Engineer: The target is a DUF6794 domain-containing protein from Paenibacillus hunanensis, or possibly one domain of it: MEKEKIVIDSLNELIDYILEHDLDEATKEKLREMDNTIGLHFSLGMYIRNHYELSDQIRVPNLLLEFKISWIKDEVERSGGNYKDALDSYEFWYPILTLDDEISDHITKKIWKKVRTE

The starting design is a 69-residue minibinder: MNKELELIMAEAFLEKIEEKMDYMKENEKDFNGLGFDNYDQYKDDMEQLEKKYERVKSFRDRLIEELKG

Co-folded model of the target and the binder:
């Protein structure tokens, strides 16, 4: 009853909220020094999964849509493919994805990149 | 469906899962530092990663066979 997750139904707003409210400057400095984000899955990513609603289609329908679009964009860039192929790939991968893990990893990577470019 | 694209994506996914599992194994003795309340939670998470790995690997193996045939 007291462990309700925070609902922010926008990817960019959620990223900005985490940056402003959940990360102190010491943590941001540690992020700037990291070469990759693998360990963040178990630290910042775990925190995000525990405190924010990431996958409930009723509570965060826009977040899920924006994640899909952002995921497709990244796959097009990484694979050298086109949008239609990446969209078809998302539809295949969607039932395999553990959405909380994949959304939090995606958010964590965006935060990491954003902190490094400030 | 573009099978070459799917193979590239499947290979990348397998690498990501392997990296996560290796990181968990390296830090198993400090599973609380990984954010797990108890060892059963750690084992459950590892099992889910292993199941995900096998699902993607089966898909990758089918793609390889289809591209050769």
């Amino acid at each position: 009853m007291e462990k309700e997750k925070i609902v922010i139904d926008s990817l960019n707003e959620l990223i900005d909220y985490i940056l402003e409210h959940d990360l102190d400057e010491a943590t941001k400095e540690k992020l700037r020094e990291m070469d990759n984000t693998i360990g963040l899955h178990f630290s910042l990513g775990m925190y995000i999964r525990n405190h924010y609603e990431l996958s409930d289609q009723i509570r965060v329908p826009n977040l899920l849509l924006e994640f899909k679009i952002s995921w497709i964009k990244d796959e097009v860039e990484r694979s050298g493919g086109n949008y239609k192929d990446a969209l078809d790939s998302y539809e295949f991968w969607y039932p395999i994805l553990t959405l909380d893990d994949e959304i939090s990893d995606h958010i964590t990577k965006k935060i990491w990149k954003k902190v490094r470019t400030e | 469906m573009n099978k070459e694209l799917e193979l590239i994506m499947a290979e990348a996914f397998l690498e990501k899962i392997e990296e996560k599992m290796d990181y968990m194994k390296e830090n198993e003795k400090d599973f609380n530092g990984l954010g797990f309340d108890n060892y059963d939670q750690y084992k459950d998470d590892m099992e889910q990663l292993e199941k995900k790995y096998e699902r993607v690997k089966s898909f990758r193996d089918r793609l390889i066979e289809e591209l050769k045939g």

How does it sit on the target?

Analyst: All structures and outcomes here are computed, and none is confirmed by experiment. The binder's Met9, Ala10 and Phe13 in helix 1, with Val56 and Phe59 in helix 2, gather around target Trp93. Binder Tyr23, Met24 and Leu34 meet target Phe42, while binder Lys20 and Lys52 form salt bridges with target Asp105 and Glu102, respectively.

Engineer: Does tryptophan in place of Phe13 make this a better or a worse binder?

Analyst: A worse one, by prediction. Phe13 lies against target Trp93 and Leu97, whereas the variant cannot be placed on the target reliably. The larger ring may not fit, though there are no dependable contacts to confirm that. Phe13 stays.

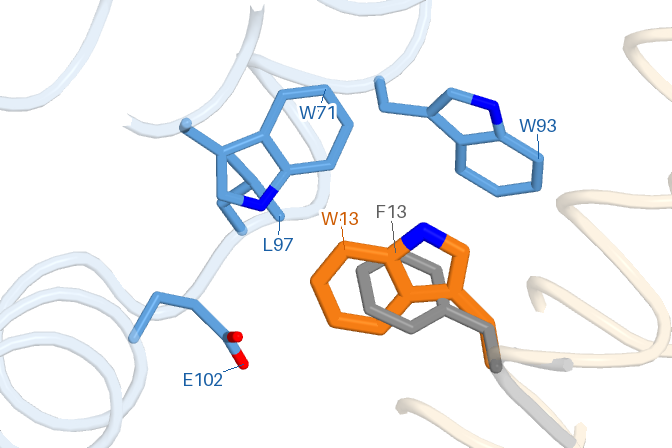
Tryptophan in place of Phe13, with the old side chain gray, the new one orange, and target Trp71, Trp93, Leu97 and Glu102 blue. Throughout, dashed lines are the polar contacts of just the one model drawn; a bond that most other predictions lack is treated as absent in the text.

Engineer: How does valine in place of Arg55 alter recognition of the target?

Analyst: Predicted recognition is about the same. This helix 2 arginine only grazes target Pro95, and valine only grazes target Ile96, so neither seems to contribute much. The parent sequence, meaning the best design so far, is unchanged.

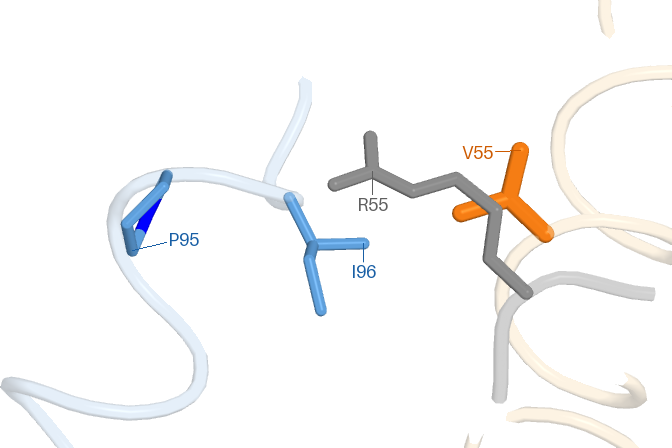
Valine in place of Arg55, beside target Pro95 and Ile96.

Engineer: With methionine in place of Glu19, does the variant retain less affinity than the parent sequence?

Analyst: No, it is predicted to hold more. Both side chains reach from helix 1 to target Ile38, but methionine plausibly suits that nonpolar neighbour better than a charged carboxylate does. Contacts also change along the helix, where binder Leu5 and Ile8 now touch target Ser79. Met19 is carried forward.

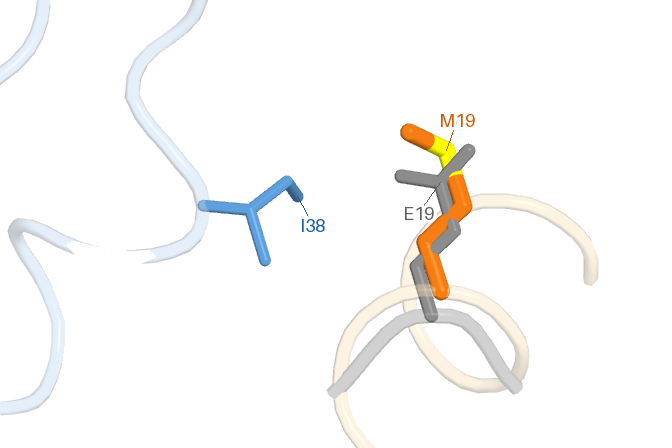
Methionine in place of Glu19, beside target Ile38.

Engineer: Is the binder better or worse with tyrosine in place of Leu5?

Analyst: Better, in the prediction. Leucine, early in helix 1, touches target Val76, Ser79, Gly81 and Asp85. Tyrosine instead rests against target Glu75 and Ser89 and hydrogen-bonds to Glu75. A ring tipped with a hydroxyl seems to suit this partly polar patch, and Tyr5 joins the parent sequence.

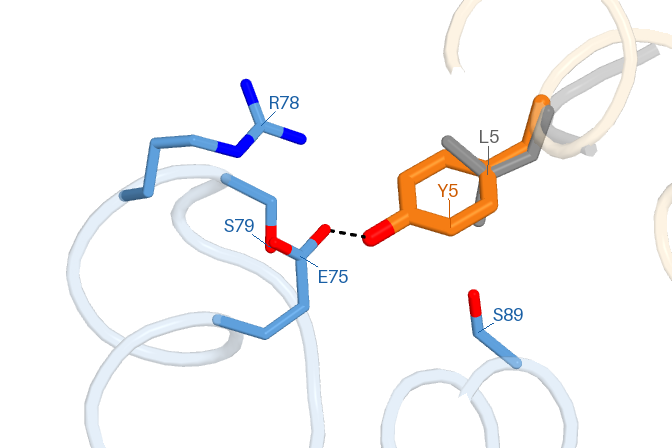
Tyrosine in place of Leu5, with the old binder laid onto the new pose, near target Glu75, Arg78, Ser79 and Ser89.

Engineer: What does tryptophan in place of Tyr5 do to recognition?

Analyst: Modelled recognition worsens. Tryptophan still hydrogen-bonds to target Glu75, but exchanges target Ser89 for Ser79 and Asp85. That suggests the ring's shape and placement matter as well as the bond. Tyr5 stays.

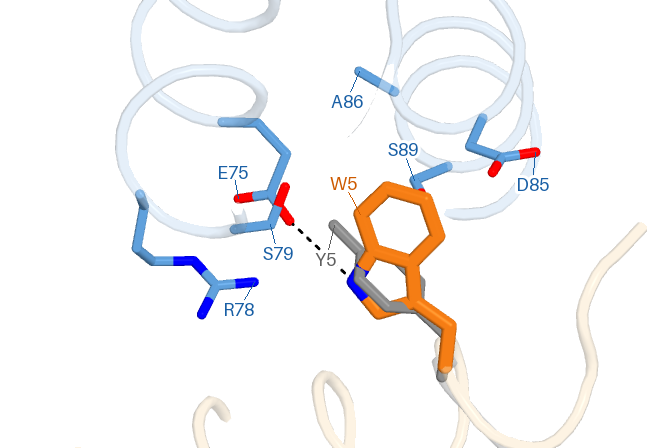
Tryptophan in place of Tyr5, near target Glu75, Ser79, Asp85 and Ser89.

Engineer: Does tryptophan in place of Met1 leave less affinity?

Analyst: Yes, far less is predicted. Methionine, at the binder's N-terminus, leans on target Phe92, while tryptophan lies against target Asp88. Binder Lys52 also loses touch with target Ile96 and Leu99. Giving up these nonpolar contacts may contribute, and the mutation is dropped.

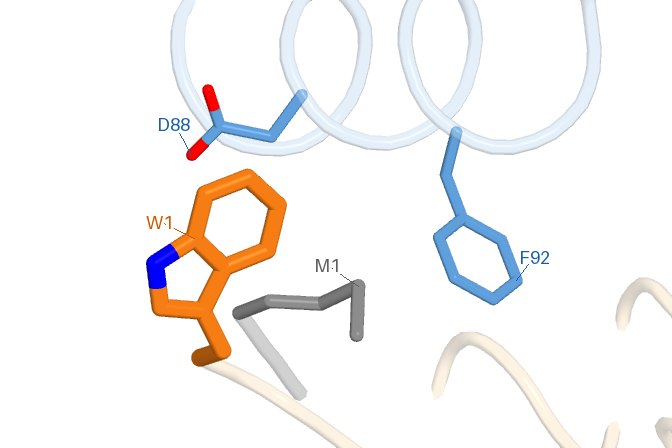
Tryptophan in place of Met1, near target Asp88 and Phe92.

Engineer: Does methionine in place of Glu6 give a better or a worse binder?

Analyst: A worse binder is expected. From helix 1, Glu6 hydrogen-bonds to target Ser89 and Trp93. Methionine touches target Ser89 and Phe92 but makes neither bond, and the added nonpolar contact apparently cannot compensate. Glu6 is kept.

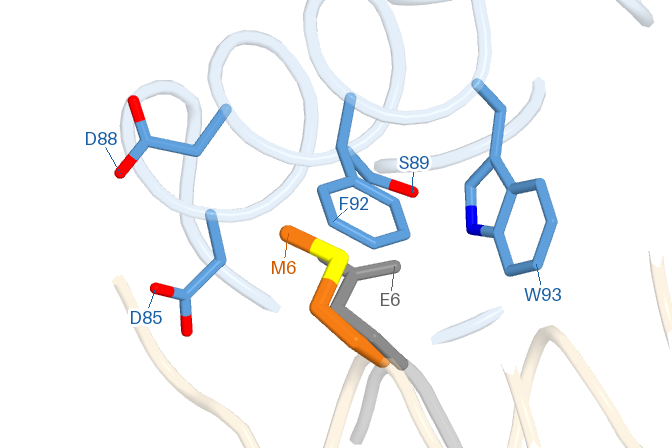
Methionine in place of Glu6, near target Ser89, Phe92 and Trp93.

Engineer: How does recognition respond to phenylalanine in place of Val56?

Analyst: It worsens sharply in the prediction. Either residue on helix 2 contacts target Trp93 and Ile96, but with phenylalanine, binder Lys52 loses target Ile96, Leu99 and a salt bridge to Asp101. The ring probably crowds a space that valine already fills, so Val56 remains.

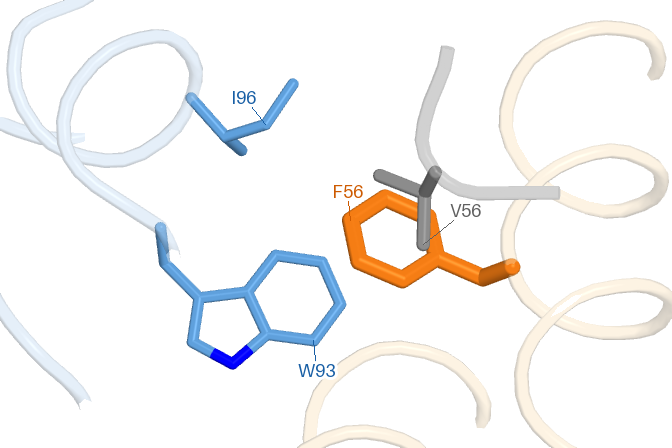
Phenylalanine in place of Val56, beside target Trp93 and Ile96.

Engineer: Does the variant with phenylalanine in place of Glu6 retain less affinity?

Analyst: Yes, its computed affinity is much lower. The ring lies against target Asp88, Ser89 and Phe92, without the hydrogen bonds to Ser89 and Trp93. Both nonpolar replacements lose those bonds, which suggests they are why glutamate suits this position. The parent sequence stands.

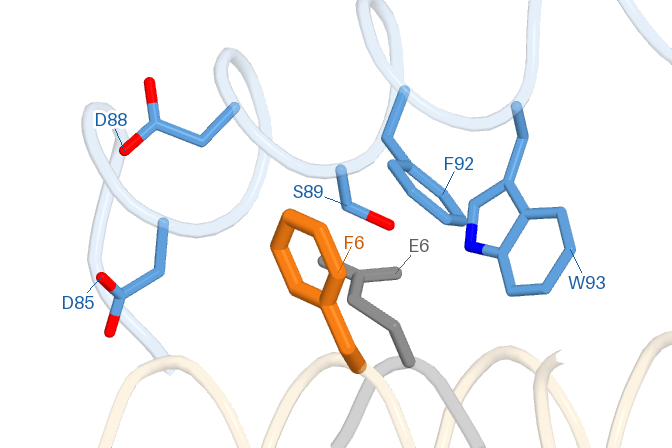
Phenylalanine in place of Glu6, near target Asp88, Ser89, Phe92 and Trp93.

Engineer: Is valine in place of Ala10 better or worse for binding?

Analyst: Far worse, as modelled. Both residues face target Trp93 from helix 1. With valine, binder Tyr5 loses its hydrogen bond to target Glu75, although binder Lys16 gains salt bridges to target Glu102 and Asp105. The branched side chain may disturb a close fit, and it also favors helices less than alanine does. Ala10 stays.

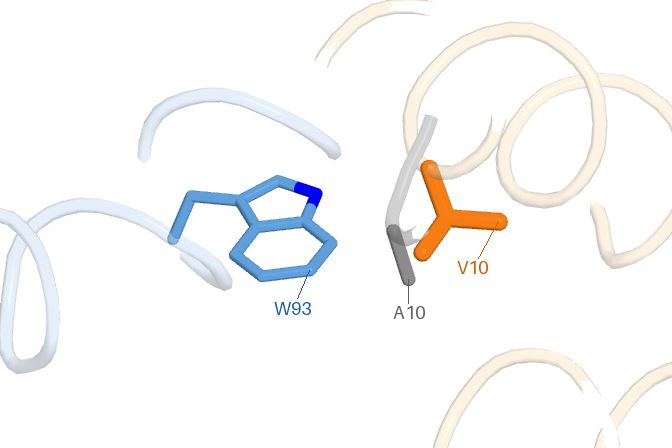
Valine in place of Ala10, beside target Trp93.

Engineer: How does alanine in place of Met19 affect recognition?

Analyst: Predicted recognition falls steeply. Alanine still touches target Ile38, while the distant binder Lys52 loses target Ile96, Leu99 and Asp101. Since glutamate also does worse than methionine, the position seems to need both length and nonpolar character. Met19 is kept.

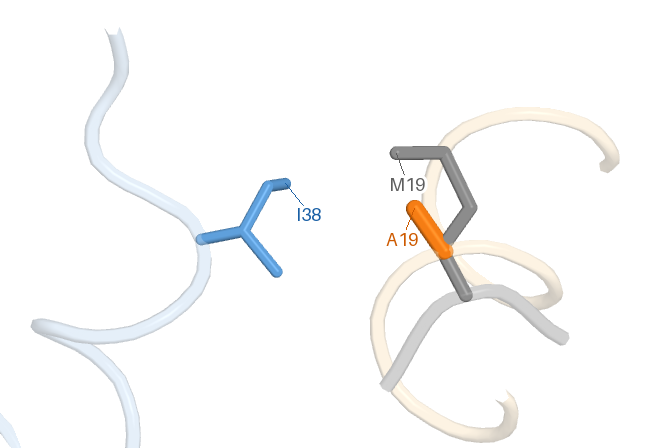
Alanine in place of Met19, beside target Ile38.

Engineer: With valine in place of Phe59, is less affinity retained?

Analyst: No, the variant is expected to hold more. Valine keeps the contacts with target Phe92 and Trp93 and adds Ile96, and binder Arg55 gains a hydrogen bond to that isoleucine's backbone. A smaller side chain may let helix 2 settle more comfortably. Val59 is carried forward.

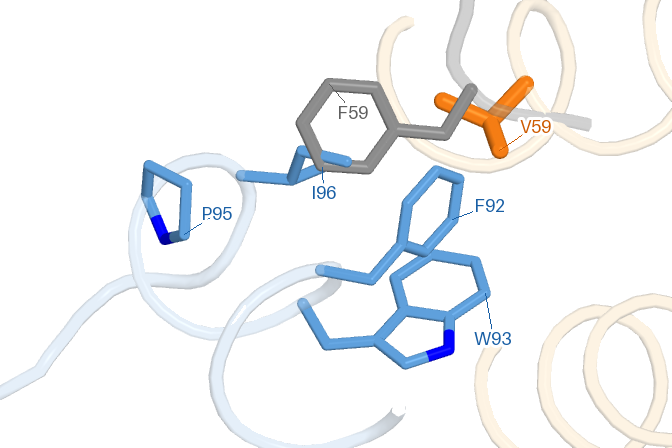
Valine in place of Phe59, near target Phe92, Trp93, Pro95 and Ile96.

Engineer: On this new parent sequence, does tryptophan in place of Met1 make a better or a worse binder?

Analyst: A far worse one is predicted again. This time tryptophan contacts target Phe92 just as methionine does, so losing that partner cannot account for both results. The contacts leave the penalty unexplained, and Met1 stays.

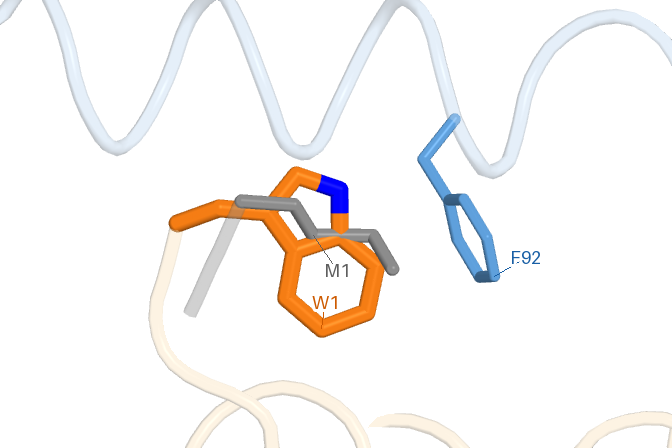
Tryptophan in place of Met1, beside target Phe92.

Engineer: How does isoleucine in place of the binder's Tyr42 alter recognition?

Analyst: Computed recognition improves. The helix 2 tyrosine has no consistent contact with the target, and isoleucine only brushes target Met46. However, the binder repositions: its Tyr5, Glu6 and Phe13 gain target Asp85, Phe92 and Ile96, respectively, while its Leu34 leaves target Phe42. The benefit is probably indirect. Ile42 enters the parent sequence.

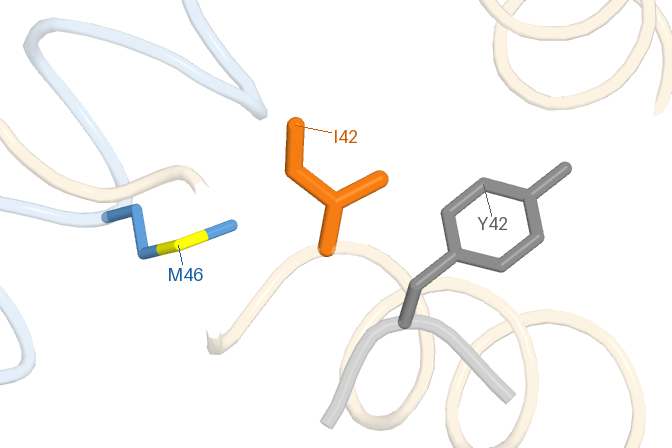
Isoleucine in place of binder Tyr42, near target Met46.

Engineer: Does tyrosine in place of the binder's Asn38 leave less affinity?

Analyst: No, predicted affinity is about the same. This loop asparagine hydrogen-bonds to the backbone of target Ser43 and touches target Met46. Tyrosine gives up the bond but spreads over target Met46, Tyr47 and Asn50, perhaps an even trade. The mutation is not adopted.

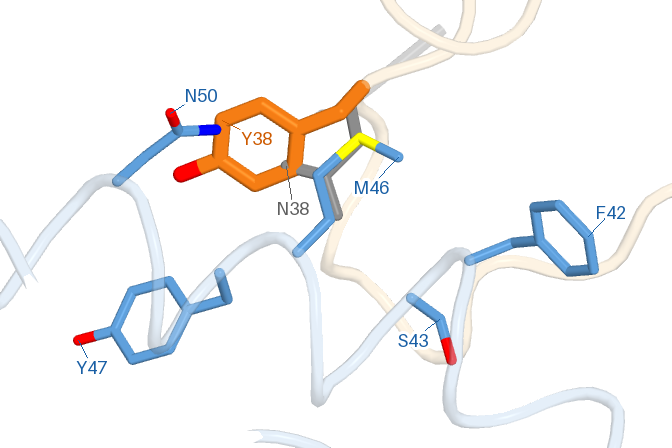
Tyrosine in place of binder Asn38, near target Ser43, Met46, Tyr47 and Asn50.

Engineer: Does alanine in place of Lys52 make the binder better or worse?

Analyst: Neither; it stays comparable in the prediction. From helix 2, lysine touches target Ile96 and Leu99 and forms salt bridges with Asp101 and Glu102, whereas alanine hardly reaches target Thr98. Binder Arg55 may compensate through new hydrogen bonds to target Thr98 and the Ile96 backbone. The result also cautions against blaming earlier setbacks on lost Lys52 contacts alone. Lys52 remains.

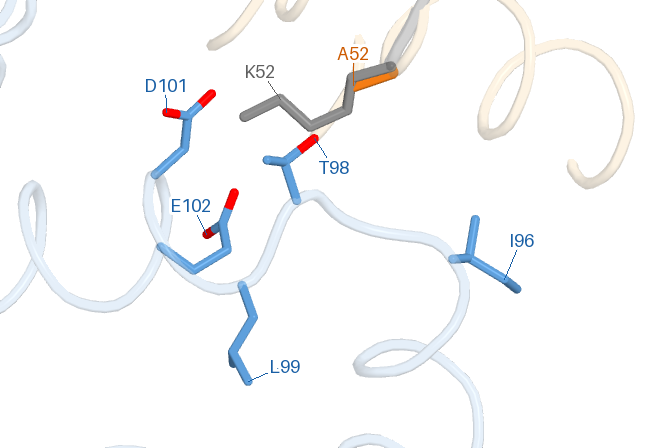
Alanine in place of Lys52, near target Ile96, Thr98, Leu99, Asp101 and Glu102.

Engineer: Which design is best overall?

Analyst: The one carrying Tyr5, Met19, Ile42 and Val59. It is predicted to bind far better than the starting design, with a confidently modelled interface.

Its sequence is: MNKEYELIMAEAFLEKIEMKMDYMKENEKDFNGLGFDNYDQIKDDMEQLEKKYERVKSVRDRLIEELKG

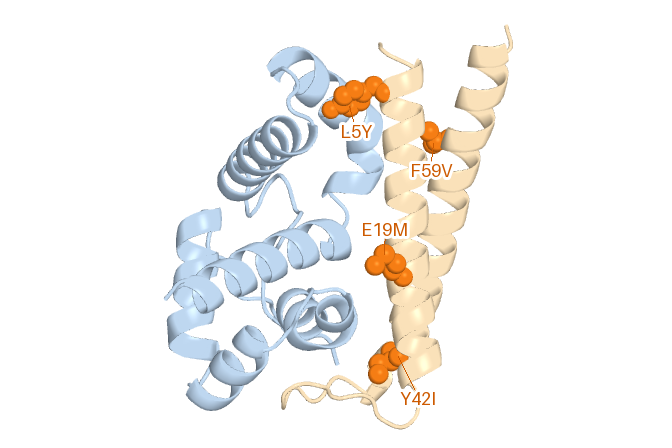
The whole final complex, with the target pale blue, the binder pale orange and the side chains that differ from the start as orange spheres.

Engineer: What does this target want from a binder?

Analyst: The predictions favor a closely fitted nonpolar face around target Phe92, Trp93, Ile96 and Leu97. On the binder, that means methionine at 1, alanine at 10, phenylalanine at 13 and compact valines at 56 and 59. Alongside, they favor binder Glu6 hydrogen-bonding to target Ser89 and Trp93, binder Tyr5 bonding to target Glu75, and a long nonpolar residue at binder position 19 against target Ile38.

Binder Tyr23, Met24 and Leu49 cover target Phe42, though no variant tests them. Isoleucine at binder position 42 seems to help indirectly, while positions 38, 52 and 55 tolerate the replacements tried. The predictions argue against tryptophan at binder positions 1, 5 or 13, extra bulk at 10 or 56, nonpolar residues at 6, and alanine or glutamate at 19.